Client: The target is a GIY-YIG nuclease family protein from Actinomycetes.

Target sequence: MEPPLGPVLDEHWAPDHIVLARRVLSYAGRLFVERDANGTVIVHSPLADMAAVEHRYPAWALGPFGRIEPEFAVPRRPGVYALVSAGVARYVGGSNDLERTFGVRDGLGHISRRDAMSKRHEEACRLNRLVVAEAAAGRTLDLYLLPLEPRAWWGGRRGEAPSAVAAEIVAAARPEWHLPE

Starting minibinder: MARRFRIVSERRVERGGVPWRSFEFEFDDGSSLAALLDPSGVIAIRPYTPITAEELEEVIDDVLRRA

A model of the two together, with the target as the first chain:
Amino acid sequence: MEPPLGPVLDEHWAPDHIVLARRVLSYAGRLFVERDANGTVIVHSPLADMAAVEHRYPAWALGPFGRIEPEFAVPRRPGVYALVSAGVARYVGGSNDLERTFGVRDGLGHISRRDAMSKRHEEACRLNRLVVAEAAAGRTLDLYLLPLEPRAWWGGRRGEAPSAVAAEIVAAARPEWHLPE
Amino acid sequence: MARRFRIVSERRVERGGVPWRSFEFEFDDGSSLAALLDPSGVIAIRPYTPITAEELEEVIDDVLRRA
């Protein structure tokens, strides 16, 4: 009789490592979304006080957005990240600074009015909404990381570009949140 | 330095809507590790005791040979 691989019903299952296209990503904790005292996800819509907002902004900018906090400190390093549910990668991305990507400034941790008004922040807005939707549905998302060596193209050792590694994984694994409808 | 291991069982396990092939590895010291392989070649690894980077790489290589 084999031991159970993880908890039953309403319990978190997160393997220590997920291997995608021969790249080993290591568990880096859950992504928490801020909730009120009743357990309801706290959301905001930074453009809600603007007239005709649906005419001027794409759906990804309208929210609802939440405040997302990683369970553990995210390293200030370039690397690849994956948003994972029960061992299944939903999204894989590259970052030149993993801490900033998961932070509250220019990252997915918090979407300001300025962020929502800028096409540059489309990805952070889309991911924030998706993470919030998962939390509102009672599902846990896990963070997996592969920190990479910094790129030093004028000397020393050369690191891999995080976006190139992420693209390799996306091409092989086809994570759900990358695919168009 | 790396412990020797063998696969002692294989079974099917459904997690996250995915039909994983779950391999149970047993190391020479009696400790164990579960490695799960999905149809697309993704591997999920769950050691029951600490595992070295060298051991992890060897487990991955073994699982991929069975893909």
């Amino acid at each position: 009789m084999e031991p159970p691989l993880g908890p039953v019903l309403d319990e978190h299952w997160a393997p220590d490592h997920i291997v995608l296209a021969r790249r080993v990503l290591s568990y880096a904790g859950r992504l928490f979304v801020e909730r009120d005292a009743n357990g309801t996800v706290i959301v905001h819509s930074p453009l809600a006080d603007m007239a005709a907002v649906e005419h001027r902004y794409p759906a990804w900018a309208l929210g609802p957005f939440g405040r997302i906090e990683p369970e553990f400190a995210v390293p200030r390093r370039p690397g690849v990240y994956a948003l994972v549910s029960a061992g299944v990668a939903r999204y894989v991305g590259g970052s030149n600074d993993l801490e900033r990507t998961f932070g509250v400034r220019d990252g997915l941790g918090h979407i300001s009015r300025r962020d929502a008004m800028s096409k540059r922040h489309e990805e952070a807005c889309r991911l924030n909404r998706l993470v919030v939707a998962e939390a509102a549905a009672g599902r846990t998302l896990d963070l997996y990381l592969l920190p990479l060596e910094p790129r030093a193209w004028w000397g020393g050792r050369r690191g891999e570009a995080p976006s190139a590694v992420a693209a390799e994984i996306v091409a092989a694994a086809r994570p759900e949140w990358h695919l168009p409808e | 330095m790396a412990r020797r291991f063998r696969i002692v069982s294989e079974r099917r396990v459904e997690r996250g809507g995915v039909p994983w092939r779950s391999f149970e590895f047993e190391f020479d010291d009696g400790s164990s590790l579960a490695a799960l392989l999905d149809p697309s070649g993704v591997i999920a690894i769950r050691p029951y005791t600490p595992i070295t980077a060298e051991e992890l790489e060897e487990v991955i290589d073994d699982v991929l040979r069975r893909a």

Consultant: Every structure and every shift in binding here is a computed prediction, unconfirmed by measurement.

Client: The first step is G16W/Y48I, in the binder's loops. What happens?

Consultant: G16 only grazes target A86 and V88, and Y48 has no stable contact. The pair is predicted to diminish binding sharply. W16 reaches target D10, W13 and A86, while I48 stays unengaged. The binder shifts, its A44 meeting target W13 and its V18 leaving target V88. Tryptophan may crowd a loop suited to glycine, though neither substitution is isolated.

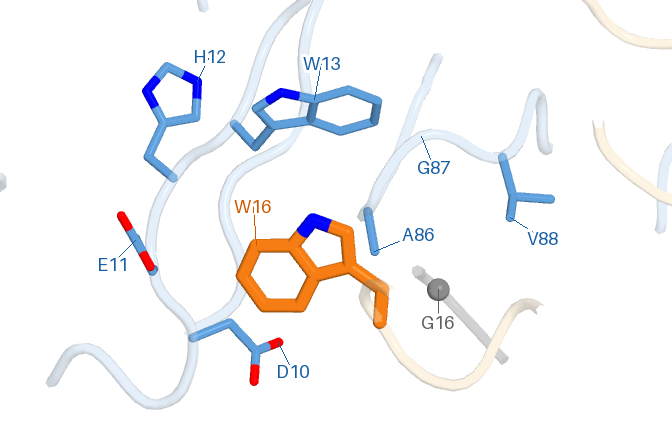
G16W near target D10, W13 and A86, with the old side chain gray, the new one orange and target residues blue. Here and below, any dashes link polar atoms that lie close in one sampled model; the text counts only contacts that most of the models share.

Client: What about R15E, in the binder's first strand?

Consultant: R15 rests against target W13. With glutamate, predicted affinity is much lower. E15 loses W13 and merely brushes target L9 and A86. A long, positive side chain probably suits the aromatic ring better than a short, negative one.

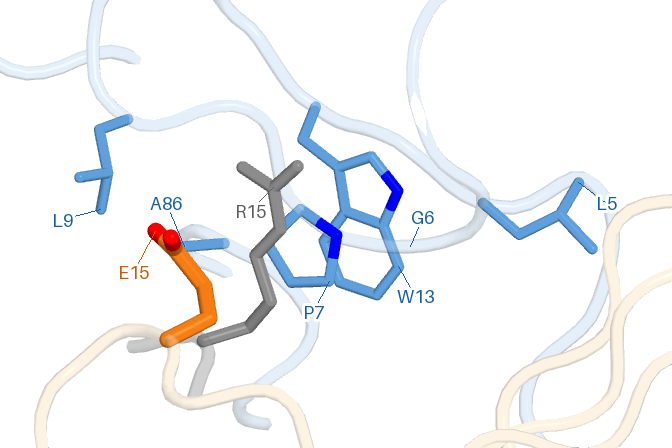
R15E with target L9, W13 and A86.

Client: And S9F/E10Q, on the same strand?

Consultant: Neither original residue holds onto the target. The variant underperforms in silico. The replacements make no lasting contact either, so the contacts leave this unexplained.

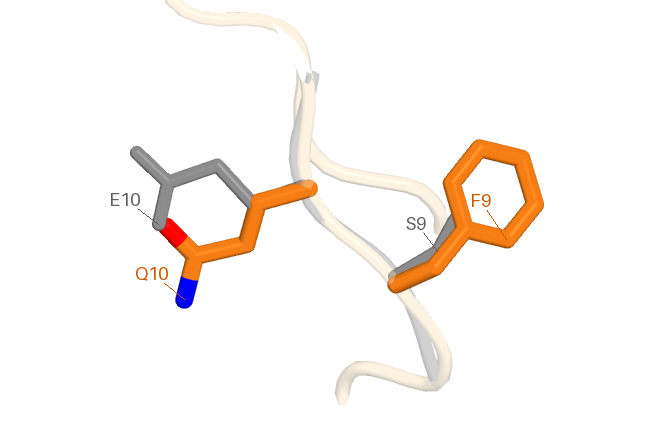
S9F/E10Q, with the old binder laid onto the new pose and no target residue close enough to draw.

Client: How does R46P/L64E fare?

Consultant: R46, in the binder's fourth strand, touches target W13 and P15; L64, in its helix, touches target R22. The modelled interaction gets weaker. E64 adds a salt bridge to R22, but P46 only skims target P15 and D16, and the binder moves. Proline lacks a backbone NH and may distort the strand, possibly outweighing the new charge pair.

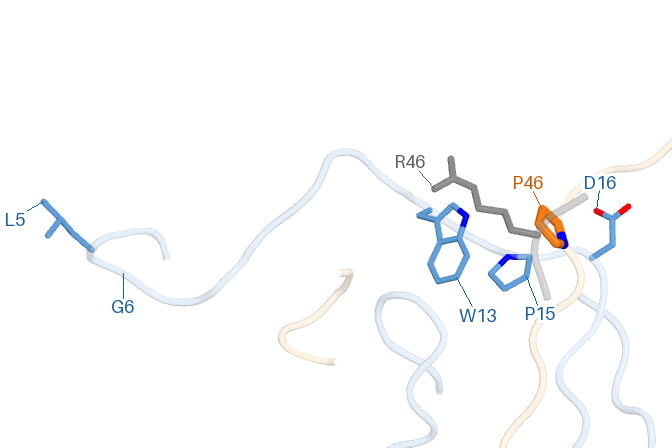
R46P with target W13, P15 and D16.

Client: What does R15Y/I60V do?

Consultant: R15 lies against target W13, and the helix's I60 against target V19. Predicted affinity is about the same. Y15 touches target P7, W13, P15, A86 and G87, hydrogen bonding to the W13 and G87 backbones, while V60 keeps V19. The wider reach brings no net gain, so the starting design remains the template.

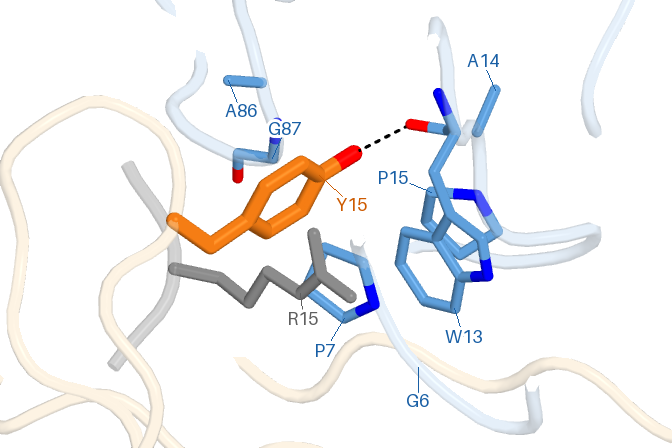
R15Y with target P7, W13, P15, A86 and G87.

Client: And L36Y, in the third strand?

Consultant: L36 also contacts target W13. This substitution is predicted to boost binding, and the variant becomes the template. Y36 keeps the same partner, so the likely benefit is a better fit, with a broad aromatic ring against the tryptophan.

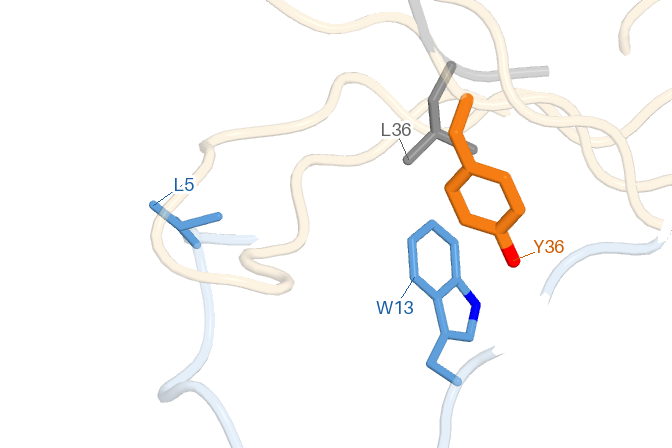
L36Y with target L5 and W13.

Client: What comes of S40R?

Consultant: S40 sits in a binder loop without a regular partner. The modelled interaction is essentially unchanged, so S40 stays. R40 hydrogen bonds to the backbone of target A173, but such a bond may gain little over bonding to water.

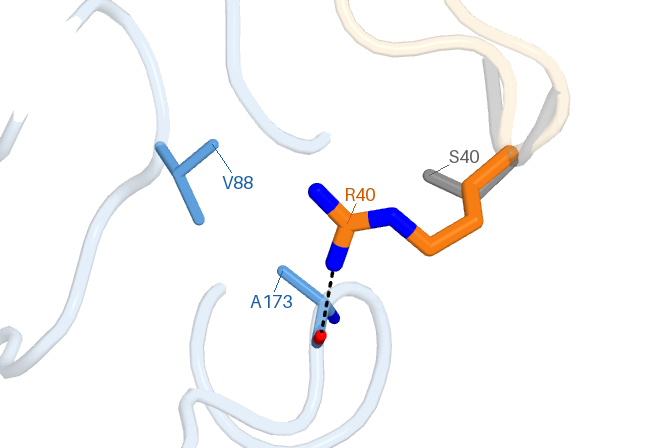
S40R with target V88 and A173.

Client: And P19A, in the second strand?

Consultant: P19 makes no persistent contact with the target. The variant performs on a par with the template in silico and is not kept. A19 is equally unengaged, suggesting this position contributes little to the interface.

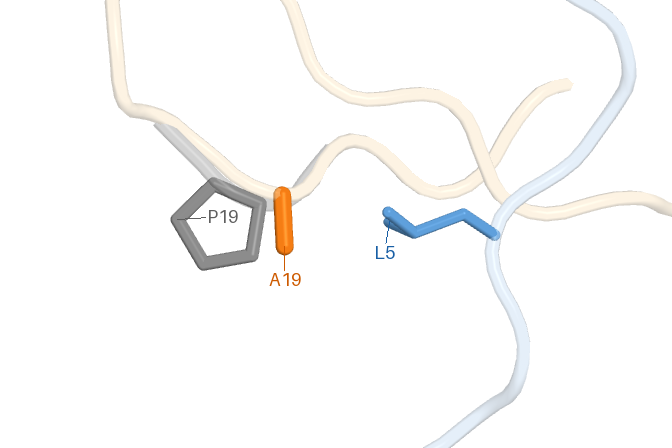
P19A with target L5.

Client: What about R15Y alone, now that Y36 is present?

Consultant: R15 still leans on target W13. Here predicted affinity is lower. Y15 touches target P7, W13, A86 and G87 and hydrogen bonds to the W13 backbone. The binder repositions: its V13 and Y36 reach target P7, Y36 also meets target G6, and its W20 loses target G87. Since R15Y/I60V was neutral earlier, tyrosine's effect may depend on the rest of the binder.

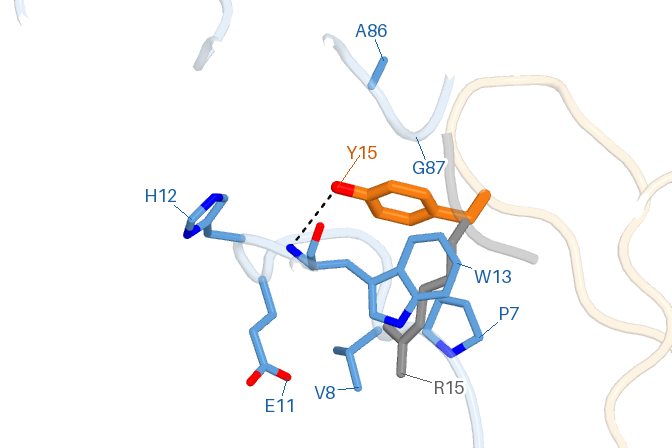
R15Y with target P7, W13, A86 and G87.

Client: And R15Y/L56R?

Consultant: Besides R15 on target W13, this replaces the helix's L56, which touches target H17. The modelled interaction gets far weaker. No reliable arrangement of the complex emerges, so new contacts cannot be read. The drop exceeds that for R15Y alone, suggesting that a long, charged residue fits poorly at 56, at least alongside Y15.

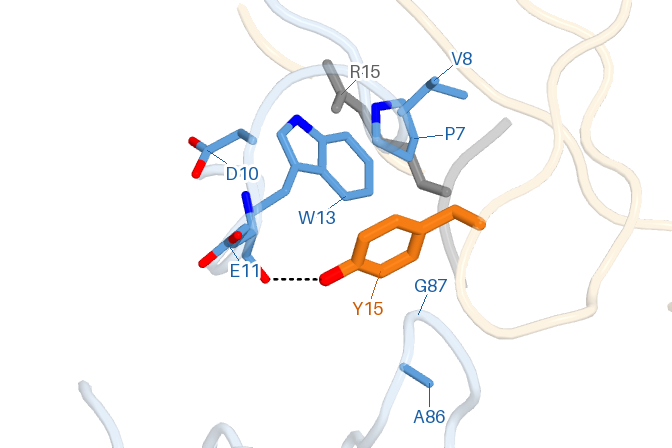
R15Y with target P7, W13, A86 and G87.

Client: How about E14I/I43L?

Consultant: E14, in the first strand, just brushes target V8. I43, in the fourth, contacts target V19 and pairs with it through backbone hydrogen bonding. The variant underperforms badly in silico. I14 touches target L5, and L43 retains both interactions with V19, so the contacts do not explain the loss. Leucine's weaker preference for strands could contribute.

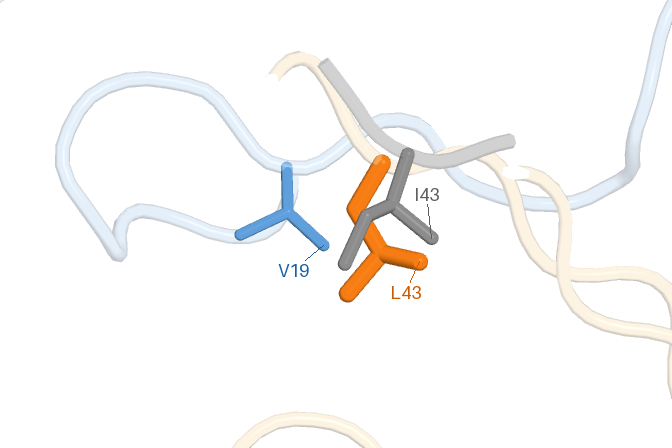
I43L with target V19.

Client: What happens with W20R/A44L?

Consultant: In the template, the second strand's W20 touches target W13 and G87, and the fourth strand's A44 touches target P15. Predicted affinity is higher, and this becomes the template. R20 keeps W13 and hydrogen bonds to the backbone of target A86. L44 spans target W13, P15, I18 and G87, while binder V42 gains I18 and binder R46 gains P15. Leucine plausibly fills a nonpolar hollow that alanine leaves open, but the two substitutions share the credit.

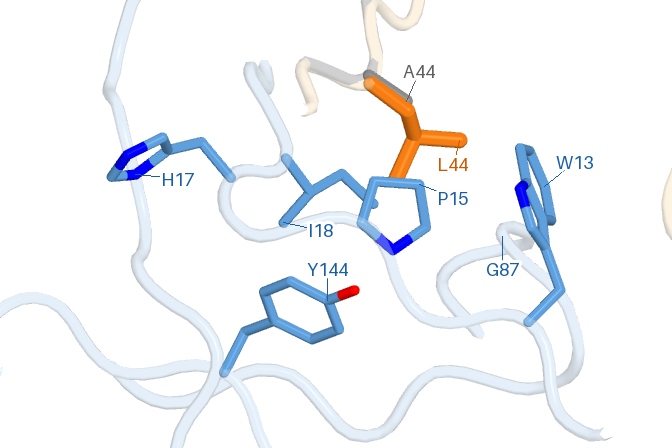
A44L with target W13, P15, I18 and G87.

Client: And R15L/I45H?

Consultant: R15 contacts target W13. I45, in the fourth strand, lies against target H17 and forms backbone hydrogen bonds with target D16 and H17. The pair is predicted to diminish binding greatly. The binder's placement is too uncertain to assign contacts. Losing arginine's reach or putting a polar ring into the paired strand could each be responsible.

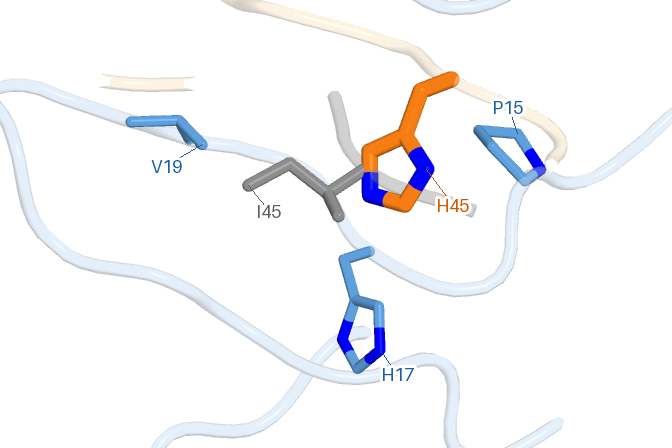
I45H with target P15, H17 and V19.

Client: What does R20Y/I60V give?

Consultant: R20 touches target W13 and bonds to the target's A86 backbone; I60 touches target V19. Predicted affinity hardly moves, so the template stands. Y20 keeps W13 without the hydrogen bond, and V60 keeps V19. Binder L56 gains target V24, while binder D61 loses its salt bridge to target R22. Either these changes offset each other or those polar contacts matter little.

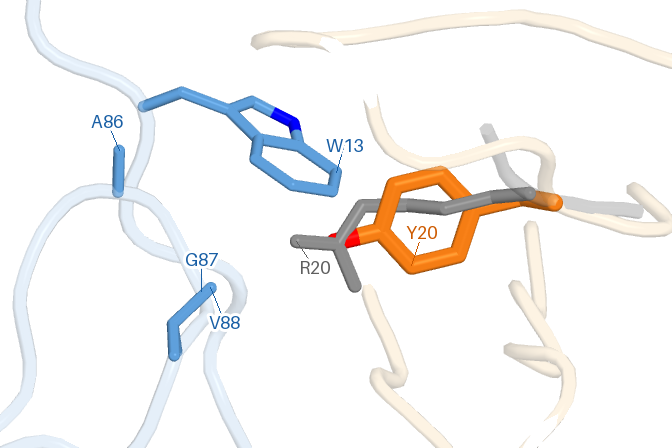
R20Y with target W13 and A86.

Client: And L44E/L56V?

Consultant: L44 nestles among target W13, P15, I18 and G87, and L56 meets target H17. The modelled interaction gets much weaker. The prediction settles on no dependable binding position. Burying a negative charge in that nonpolar patch is probably costly, though the shorter valine may also hurt.

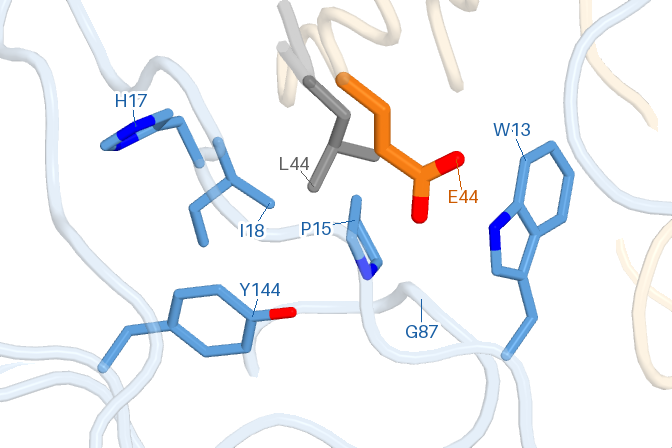
L44E with target W13, P15, I18 and G87.

Client: Which design comes out best overall?

Consultant: The one carrying W20R/L36Y/A44L. Its predicted affinity is far higher than the starting design's, and its interface is modelled with confidence.

Final sequence: MARRFRIVSERRVERGGVPRRSFEFEFDDGSSLAAYLDPSGVILIRPYTPITAEELEEVIDDVLRRA

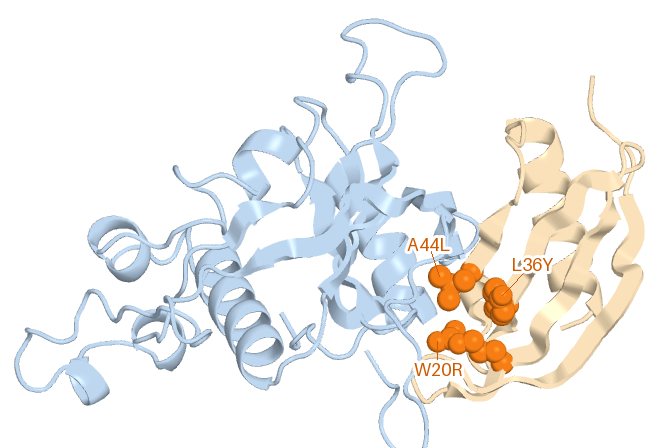
The whole final complex, with the target pale blue, the binder pale orange and side chains that differ from the start as orange spheres.

Client: So what does this target want from a binder?

Consultant: The predictions favor a strand that pairs, through binder I43 and I45, with the backbone of target D16, H17 and V19. Nonpolar side chains line it: V42 against target I18 and L20, and L44 in the patch around target P15 and I18. Target W13 is best surrounded by arginine at binder position 15, tyrosine at 36 and a long or aromatic residue at 20. On the binder's helix, L56 and I60 cover target H17 and V19, with valine apparently tolerated at 60, while E57, D61 and L64 engage target R22 through salt bridges and packing.

The predictions argue against glutamate at 15 and give no reason to prefer tyrosine there. Less certainly, since these came in pairs, they disfavor bulk at 16, leucine at 43, charge at 44 or 56, histidine at 45 and proline at 46. Extra contacts alone do not reliably raise predicted affinity; the gains come with substitutions that fit around target W13 and the paired strand.